# Fv variants against an Actinomycetaceae S4 domain protein

A loop glycine with an accessible backbone sits at the heart of this site, among acidic side chains and small hydrophobic patches. It belongs to the target, an RNA-binding S4 domain-containing protein from Actinomycetaceae. The structures and binding changes described here are computed predictions, not observations.

Target sequence: MTTPQAPDPAYPSVPVRGEIKLGQFLKLANLVEDGSEARVAVQSGDVLVNGEVETRRGHHLSDGDVVEVDLPTGADGAVVALRD

Starting antibody Fv: VH: QVQLVQSGAEVKKPGSSVKVSCKASGYTFTRYPISWVRQAPGQGLEYLGHIYPIVGRTNYNEKFKGRVTITADKSTSTAYMELSSLRSEDTAVYYCARLNNGLEKRGAIDVWGQGTMVTVSS VL: DVVMTQSPLSLPVTLGQPASISCRSSQSLLVSLGFNYLNWFQQRPGQSPRRLIYKASNRVSGVPDRFSGSGSGTDFTLKISRVEAEDVGVYYCMQNLKSPRTFGQGTKLEIK

Folding the sequences together gives this model.
């Protein structure tokens, strides 16, 4: 089925108002389905913030942070875009 | 095909700076971070840091923080590494390499440039 | 920094014989769900490194099945079941759990 693949698209910017933690962002950005999946992914070391493994769901994110999840089907990710 | 092509060899004097380029092709440049790793002659590998070109977010090995600057130019799909205040012990081959965040990875380095020899001598 | 220590540093091997390379980390690379963030790279003479193994035991696509990785926590092993002439080079382990990423000193595999 899969032919030579098209280039992977760039990650979307996800607007966020105010303070946000990693676990909240994973759900908001649809990188995980719910809080249980967020906890499993983060604690397993499958979540990167700016290219580094983050194992704390309570890690505070900043504007421009790149969040990635290593999924069985491939990586998925999003960029934090803080709004007023 | 994914390719990283680096600028040519450089000879520098102590105290000066060097800026190495890394042109990417064959993939969406802003999708993956670009990292920099060096290898002194006859020695092992040392991680310098990386950049996410999409937003310019960087992460540096603290050993080099203050001397290393990693940048990216999205319009040319080119990453840069600048090392300042050069010393003879900075003599090394400098590699750019794509950090893989896809199926076979987890921040592991998957595609390497050809390397750039930087020689620091008086 | 997490210190990665490889053994041996020089490994002469007869063609067709097995080879084994050890890598020890100064801190555990094991996360709570059982994954180990340890990679193996091969650097052939005059070439850039290439990745062989990720997450301690997963072979990168296109890497021959004679290469295998094992281990957990702080102790890891790369094995080549039958060394071929093309396997000559330096092998590095690398951890990518803690910042900064750190490499072992390298193991030079040679045909004797």
């Amino acid at each position: 089925m899969t032919t030579p693949q098209a280039p992977d698209p760039a990650y979307p910017s996800v607007p966020v108002r105010g303070e946000i933690k990693l676990g909240q962002f994973l759900k908001l950005a649809n990188l995980v389905e719910d809080g249980s999946e967020a906890r499993v992914a983060v604690q397993s070391g499958d979540v990167l913030v700016n290219g580094e493994v983050e194992t704390r769901r309570g890690h505070h994110l900043s504007d421009g942070d790149v969040v990635e999840v290593d999924l069985p089907t491939g990586a998925d990710g999003a960029v934090v875009a803080l709004r007023d | 095909q994914v390719q990283l092509v680096q600028s040519g060899a450089e000879v520098k004097k102590p105290g000066s700076s060097v800026k190495v380029s890394c042109k990417a092709s064959g993939y969406t440049f802003t999708r993956y971070p670009i990292s920099w790793v060096r290898q002194a002659p006859g020695q092992g590998l040392e991680y310098l840091g990386h950049i996410y070109p999409i937003v310019g977010r960087t992460n540096y090995n603290e050993k080099f923080k203050g001397r290393v600057t990693i940048t990216a130019d999205k319009s040319t799909s080119t990453a840069y590494m600048e090392l300042s205040s050069l010393r003879s012990e900075d003599t090394a081959v400098y590699y750019c390499a794509r950090l893989n965040n896809g199926l076979e990875k987890r921040g592991a380095i998957d595609v390497w440039g050809q390397g750039t020899m930087v020689t620091v001598s008086s | 920094d997490v210190v990665m220590t490889q053994s041996p540093l020089s490994l002469p091997v007869t063609l067709g014989q097995p080879a084994s390379i050890s890598c020890r980390s100064s801190q555990s690379l094991l996360v709570s769900l059982g994954f180990n963030y340890l990679n193996w790279f091969q650097q052939r003479p005059g070439q850039s490194p290439r990745r062989l193994i990720y997450k301690a035991s997963n072979r990168v696509s296109g890497v021959p099945d004679r290469f295998s990785g094992s281990g957990s926590g702080t102790d890891f092993t790369l094995k080549i079941s039958r060394v071929e002439a093309e396997d000559v080079g330096v092998y590095y382990c690398m951890q990518n759990l803690k910042s900064p990423r750190t490499f072992g000193q390298g193991t030079k595999l040679e045909i004797k």

Binder residues are marked HC (heavy chain) or LC (light chain), and unmarked residues are the target's. Numbering is sequential along each chain. Each variant is built from the working design, the best so far, and compared with it.

## HC Ile54Trp/Asn101Leu

HC Ile54 rests against Tyr11 and Val79, while HC Asn101 grazes Glu68 and Ala75. The predicted consequence of mutating both is greatly weakened binding. No reliable complex emerges. Tryptophan may overfill the hydrophobic patch, but its effect is not isolated.

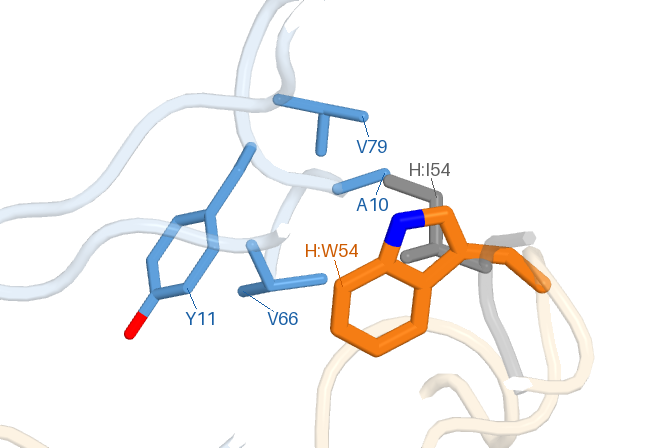
HC Ile54Trp, with the old side chain gray, the new one orange, and target Ala10, Tyr11, Val66 and Val79 blue. Each close-up shows one of several predicted models, with close polar atoms joined by dashes; only those that persist from model to model count as bonds in the text.

## HC Thr28Arg/Asn101Ile

HC Thr28 hydrogen-bonds to the Asp8 backbone, and HC Asn101 lies near Glu68 and Ala75. This variant is modelled as much the weaker binder. Its placement is uncertain, and either mutation could be responsible.

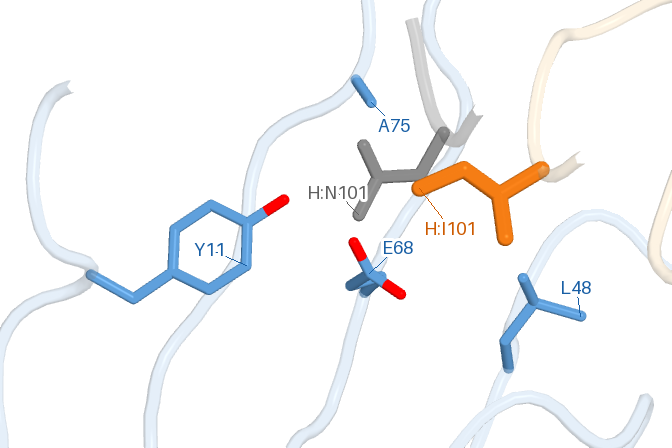
HC Asn101Ile with Tyr11, Leu48, Glu68 and Ala75.

## HC Tyr52Ile/Asn101Leu

HC Tyr52 lies across Asn50, Gly51, Val66 and Glu68, hydrogen-bonding to Glu68 and the Gly51 backbone. With it and the lightly engaged HC Asn101 replaced, predicted binding drops sharply. No dependable pose remains. Isoleucine lacks both ring and hydroxyl, which may contribute.

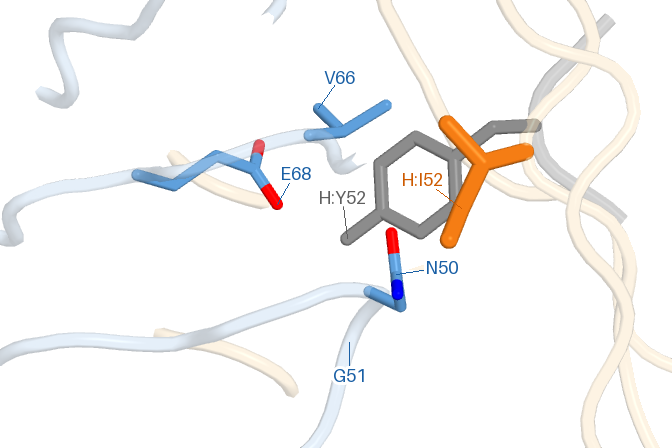
HC Tyr52Ile overlaid on the earlier pose, with Asn50, Gly51, Val66 and Glu68.

## HC His50Ser

HC His50, in CDR-H2, touches Gly51 and hydrogen-bonds to the Asn50 backbone. The serine variant is predicted to engage far less strongly than the working design. It cannot be placed reliably, and serine is probably too short to reach that loop.

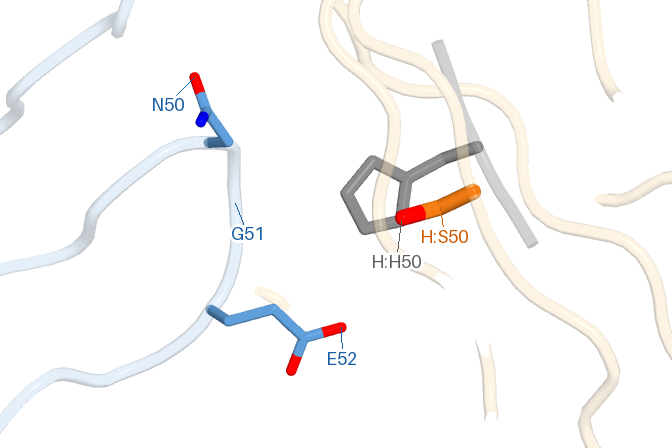
HC His50Ser with Asn50, Gly51 and Glu52.

## HC Asn101Ile/Gly102Pro

In CDR-H3, HC Asn101 skims Glu68 and Ala75, and HC Gly102 skims Asp70, Gly74 and Ala75. As a result of these mutations, computed affinity decreases steeply. The binding geometry is unresolved, though proline may forbid a loop shape that glycine allows.

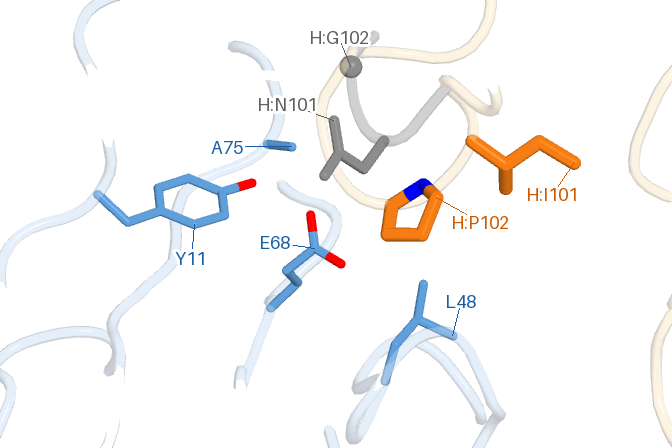
HC Asn101Ile/Gly102Pro overlaid on the earlier pose, with Tyr11, Leu48, Glu68 and Ala75.

## HC Asn59His

HC Asn59, in CDR-H2, touches and hydrogen-bonds to Glu52. If tested, the histidine variant is expected to come out about level with the working design. Histidine keeps the packing without the hydrogen bond, suggesting that bond matters little, and HC Val55 leaves Val79. The mutation is not kept.

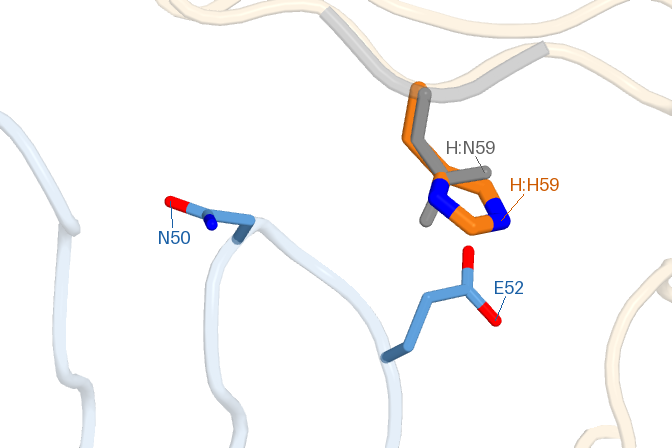
HC Asn59His with Asn50 and Glu52.

## LC Asn96Ser

LC Asn96, in CDR-L3, only brushes Val53. The predicted consequence of serine here is strengthened binding, and this variant replaces the start as the working design. Serine is equally peripheral, but HC Leu103 now meets Asp70, so the benefit may come indirectly through CDR-H3.

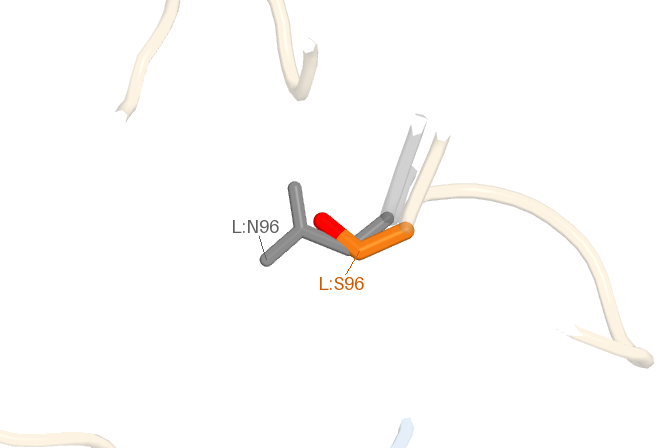
LC Asn96Ser, with no target residue close enough to draw.

## HC Arg31Tyr/Arg57Asn

HC Arg31 lies against Asp8 and Tyr11, hydrogen-bonding to Tyr11 and the Ala75 backbone. HC Arg57 touches Asn50, hydrogen-bonds to the Asp63 backbone and forms a salt bridge with Asp65. The variant is computed to be by far the weaker binder. It has no clear pose, plausibly because two positive charges facing an acidic surface are gone.

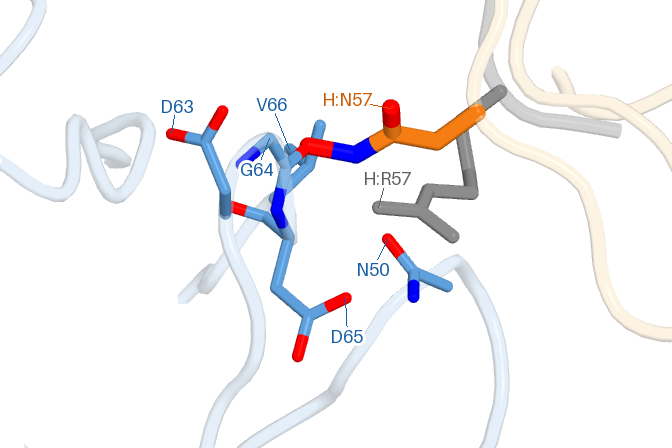
HC Arg57Asn with Asn50, Asp63, Gly64, Asp65 and Val66.

## HC Tyr32Arg/LC Tyr37Asp

HC Tyr32 touches and hydrogen-bonds to Asp8. LC Tyr37 contacts Gly45 and Val53, with a hydrogen bond to the Gly45 backbone. Given both mutations, predicted binding drops heavily. The new contacts are uncertain. Aspartate may be repelled by Asp46 and Asp70, though losing the Asp8 bond could also matter.

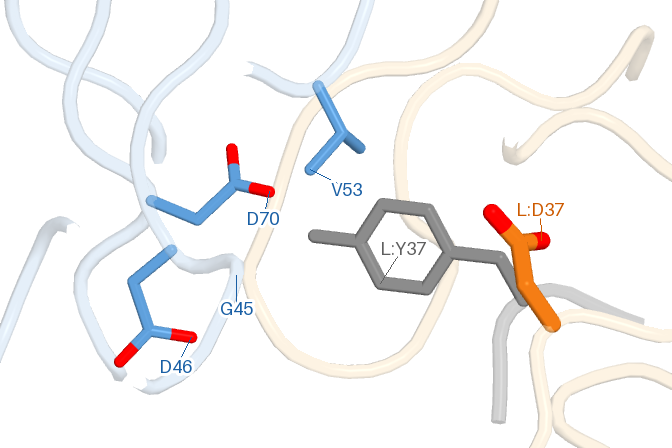
LC Tyr37Asp with Gly45, Asp46, Val53 and Asp70.

## HC Glu104Leu/Lys105Gly

In CDR-H3, HC Glu104 grazes Gly74 and HC Lys105 has no consistent target partner. The variant is predicted to engage much less strongly than the working design. Neither new residue holds a contact, LC Ser99 gains Glu52, and HC Leu103 loses Asp70. These shifts do not readily explain so large a loss.

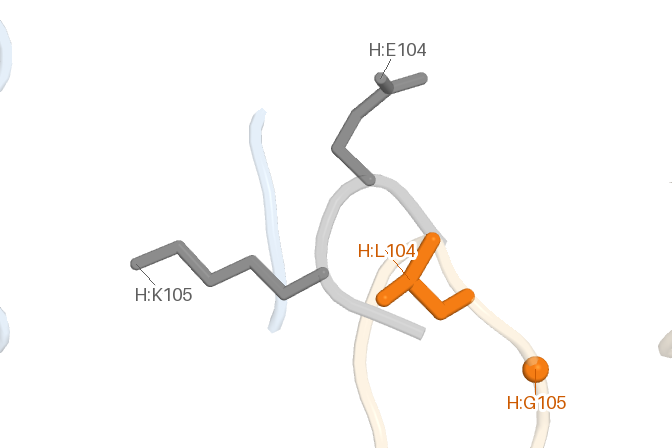
HC Glu104Leu/Lys105Gly, with the old binder overlaid on the new pose and no target residue in range.

## HC Asn101Leu

In the working design, HC Asn101 now sits against Leu48 and hydrogen-bonds to Glu68. As a result of this mutation alone, computed affinity decreases greatly. No trustworthy pose results. Leucine's shape or its lack of a polar group may be unsuitable in this setting, and it could also account for the losses in its earlier pairings.

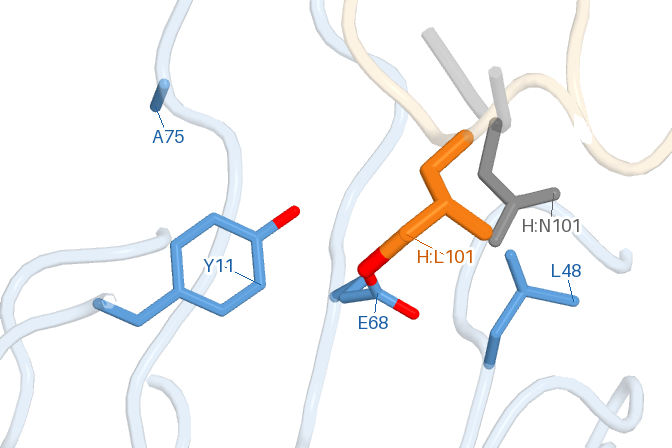
HC Asn101Leu with Tyr11, Leu48, Glu68 and Ala75.

## HC Tyr52Phe

This CDR-H2 mutation removes only the hydroxyl of HC Tyr52, which bonds to Glu68 and the Gly51 backbone. If tested, it is expected to come out behind the working design. The ring keeps its packing but both bonds disappear, the likely cause. Elsewhere, HC Arg106 gains Leu48, LC Ser99 gains Glu52, and HC Leu103 loses Asp70.

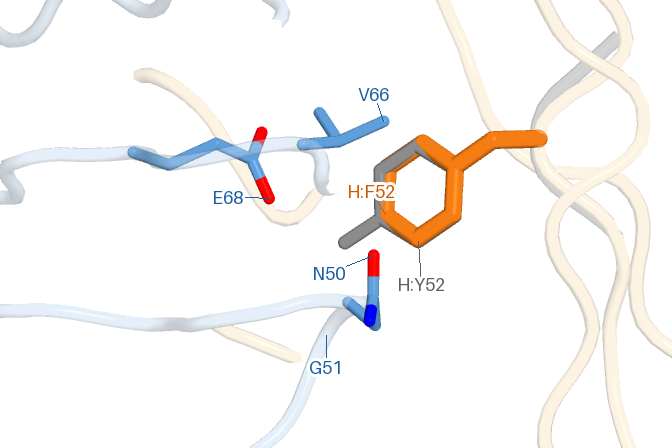
HC Tyr52Phe with Asn50, Gly51, Val66 and Glu68.

## HC Arg57Glu

HC Arg57, in CDR-H2, pairs with Asp65 and also contacts Asn50 and Asp63. The predicted consequence of reversing its charge is severely weakened binding. The complex is poorly defined, probably because repulsion from the aspartates replaces a salt bridge.

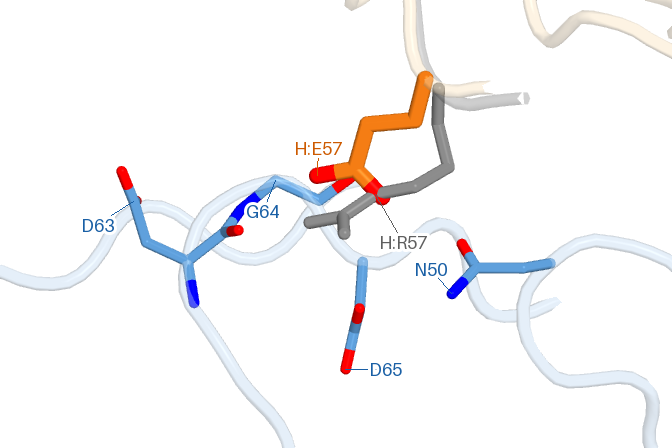
HC Arg57Glu overlaid on the earlier pose, with Asn50, Asp63, Gly64 and Asp65.

## HC Arg31His/Glu104Ala

HC Arg31 reaches from CDR-H1 to Asp8, Tyr11 and Ala75, whereas HC Glu104 hardly meets Gly74. This variant is modelled as a far weaker binder. Its pose is uncertain. Histidine may lack the reach and charge of arginine, but neither position is tested alone.

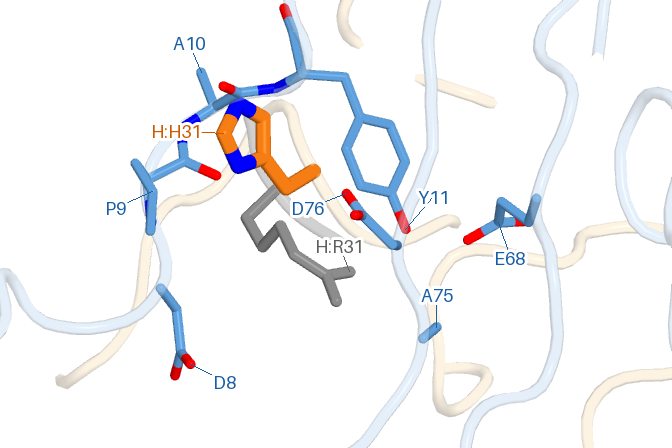
HC Arg31His overlaid on the earlier pose, with neighbours including Asp8, Pro9, Tyr11 and Ala75.

## LC Tyr37Met

LC Tyr37, in CDR-L1, leans on Gly45 and Val53 and bonds to the Gly45 backbone. Given methionine, predicted binding rises, and the variant becomes the working design. Methionine only skims those residues, but HC Arg31 gains a hydrogen bond to the Pro9 backbone, LC Leu33 bonds backbone to backbone with Gln43, and LC Ser99 meets Glu52. A slimmer, flexible side chain may let the surrounding loops settle closer.

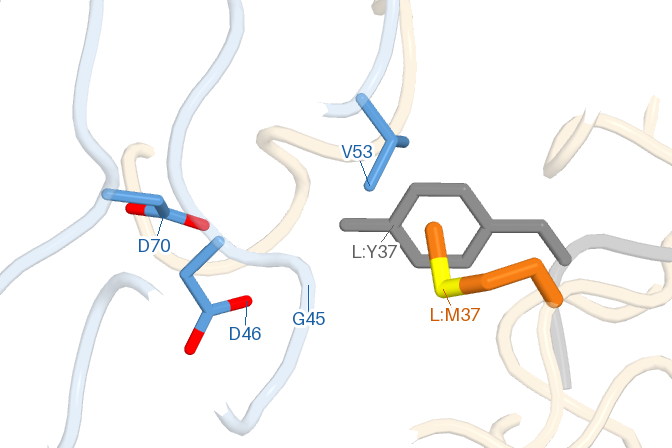
LC Tyr37Met with Gly45, Asp46, Val53 and Asp70.

## HC Lys105Ser/LC Ser99Asp

HC Lys105 now forms a salt bridge with Asp46 and meets Asp70 through packing and a backbone hydrogen bond. LC Ser99 touches Glu52. The variant is predicted to engage far less strongly than the working design. It finds no convincing pose. Both mutations make the binder more negative beside target carboxylates, a likely penalty.

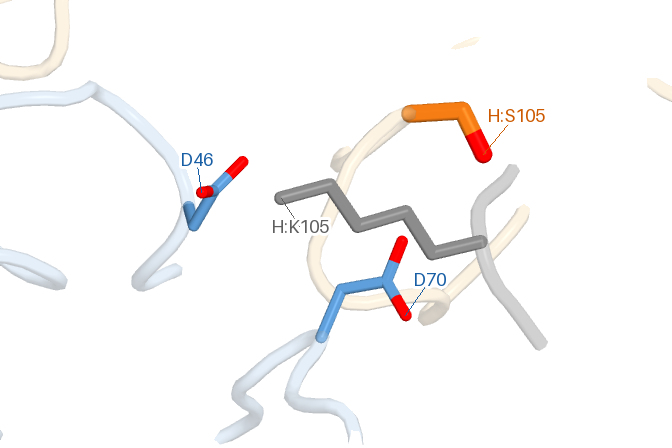
HC Lys105Ser overlaid on the earlier pose, with Asp46 and Asp70.

## HC Asn101Ile/LC Phe35Asn

HC Asn101 now only brushes Leu48 and Gly51, while LC Phe35 rests on Ser44 at the end of a helix. If tested, the pair is expected to come out ahead of the working design, and both mutations are kept. LC Asn35 hydrogen-bonds to the Ser44 backbone, HC Ile101 grazes Leu48, and LC Arg101 loses its salt bridge with Glu52. The new bond may help, and replacing HC Asn101 may cost little in this background, but neither mutation can be credited alone.

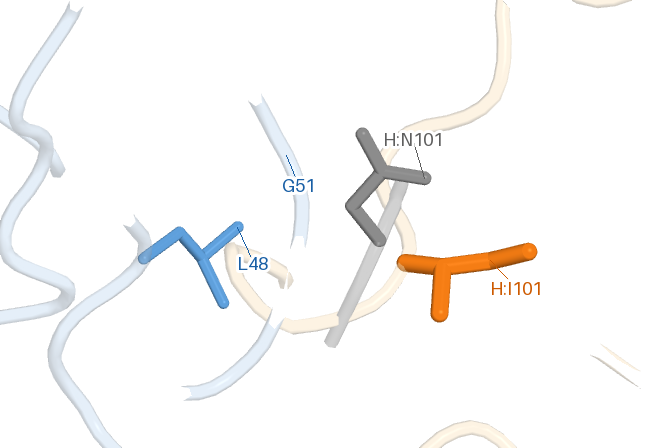
HC Asn101Ile with Leu48 and Gly51.

## HC Asn101Ile with LC Phe35Asn/Tyr37Met/Asn96Ser

The best design overall carries these four mutations. It is predicted to bind far better than the start, with a confidently modelled interface.

Final sequence: VH: QVQLVQSGAEVKKPGSSVKVSCKASGYTFTRYPISWVRQAPGQGLEYLGHIYPIVGRTNYNEKFKGRVTITADKSTSTAYMELSSLRSEDTAVYYCARLNIGLEKRGAIDVWGQGTMVTVSS VL: DVVMTQSPLSLPVTLGQPASISCRSSQSLLVSLGNNMLNWFQQRPGQSPRRLIYKASNRVSGVPDRFSGSGSGTDFTLKISRVEAEDVGVYYCMQSLKSPRTFGQGTKLEIK

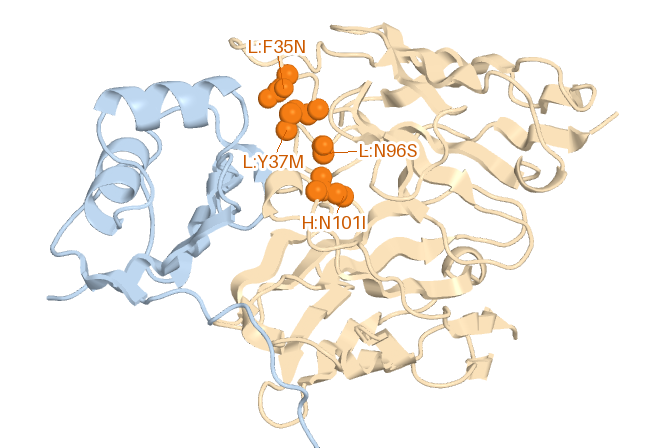
The final complex, with the target pale blue, the binder pale orange and side chains that differ from the start as orange spheres.

## What the target wants

The predictions favor an interface built around CDR-H2: HC His50 and HC Tyr52 hydrogen-bonding to the Asn50–Gly51 backbone, the tyrosine hydroxyl also reaching Glu68, and positive HC Arg57 facing Asp65. Aliphatic HC Ile54 and HC Val55 cover Val79, while polar HC Thr28, HC Arg31 and HC Tyr32 hold the Asp8–Tyr11 stretch, although none of these five is tested alone.

On the light chain, the predictions favor small LC Ser96, flexible and neutral LC Met37, and polar LC Asn35 in company with HC Ile101. LC Lys55 supplies a positive charge for Asp46 and Asp70.

They disfavor new acidic residues near target carboxylates, loss of the side chains that bond to the glycine loop, and leucine at HC position 101. CDR-H3 calls for caution, since mutations there can sharply lower predicted binding even where direct contact is slight.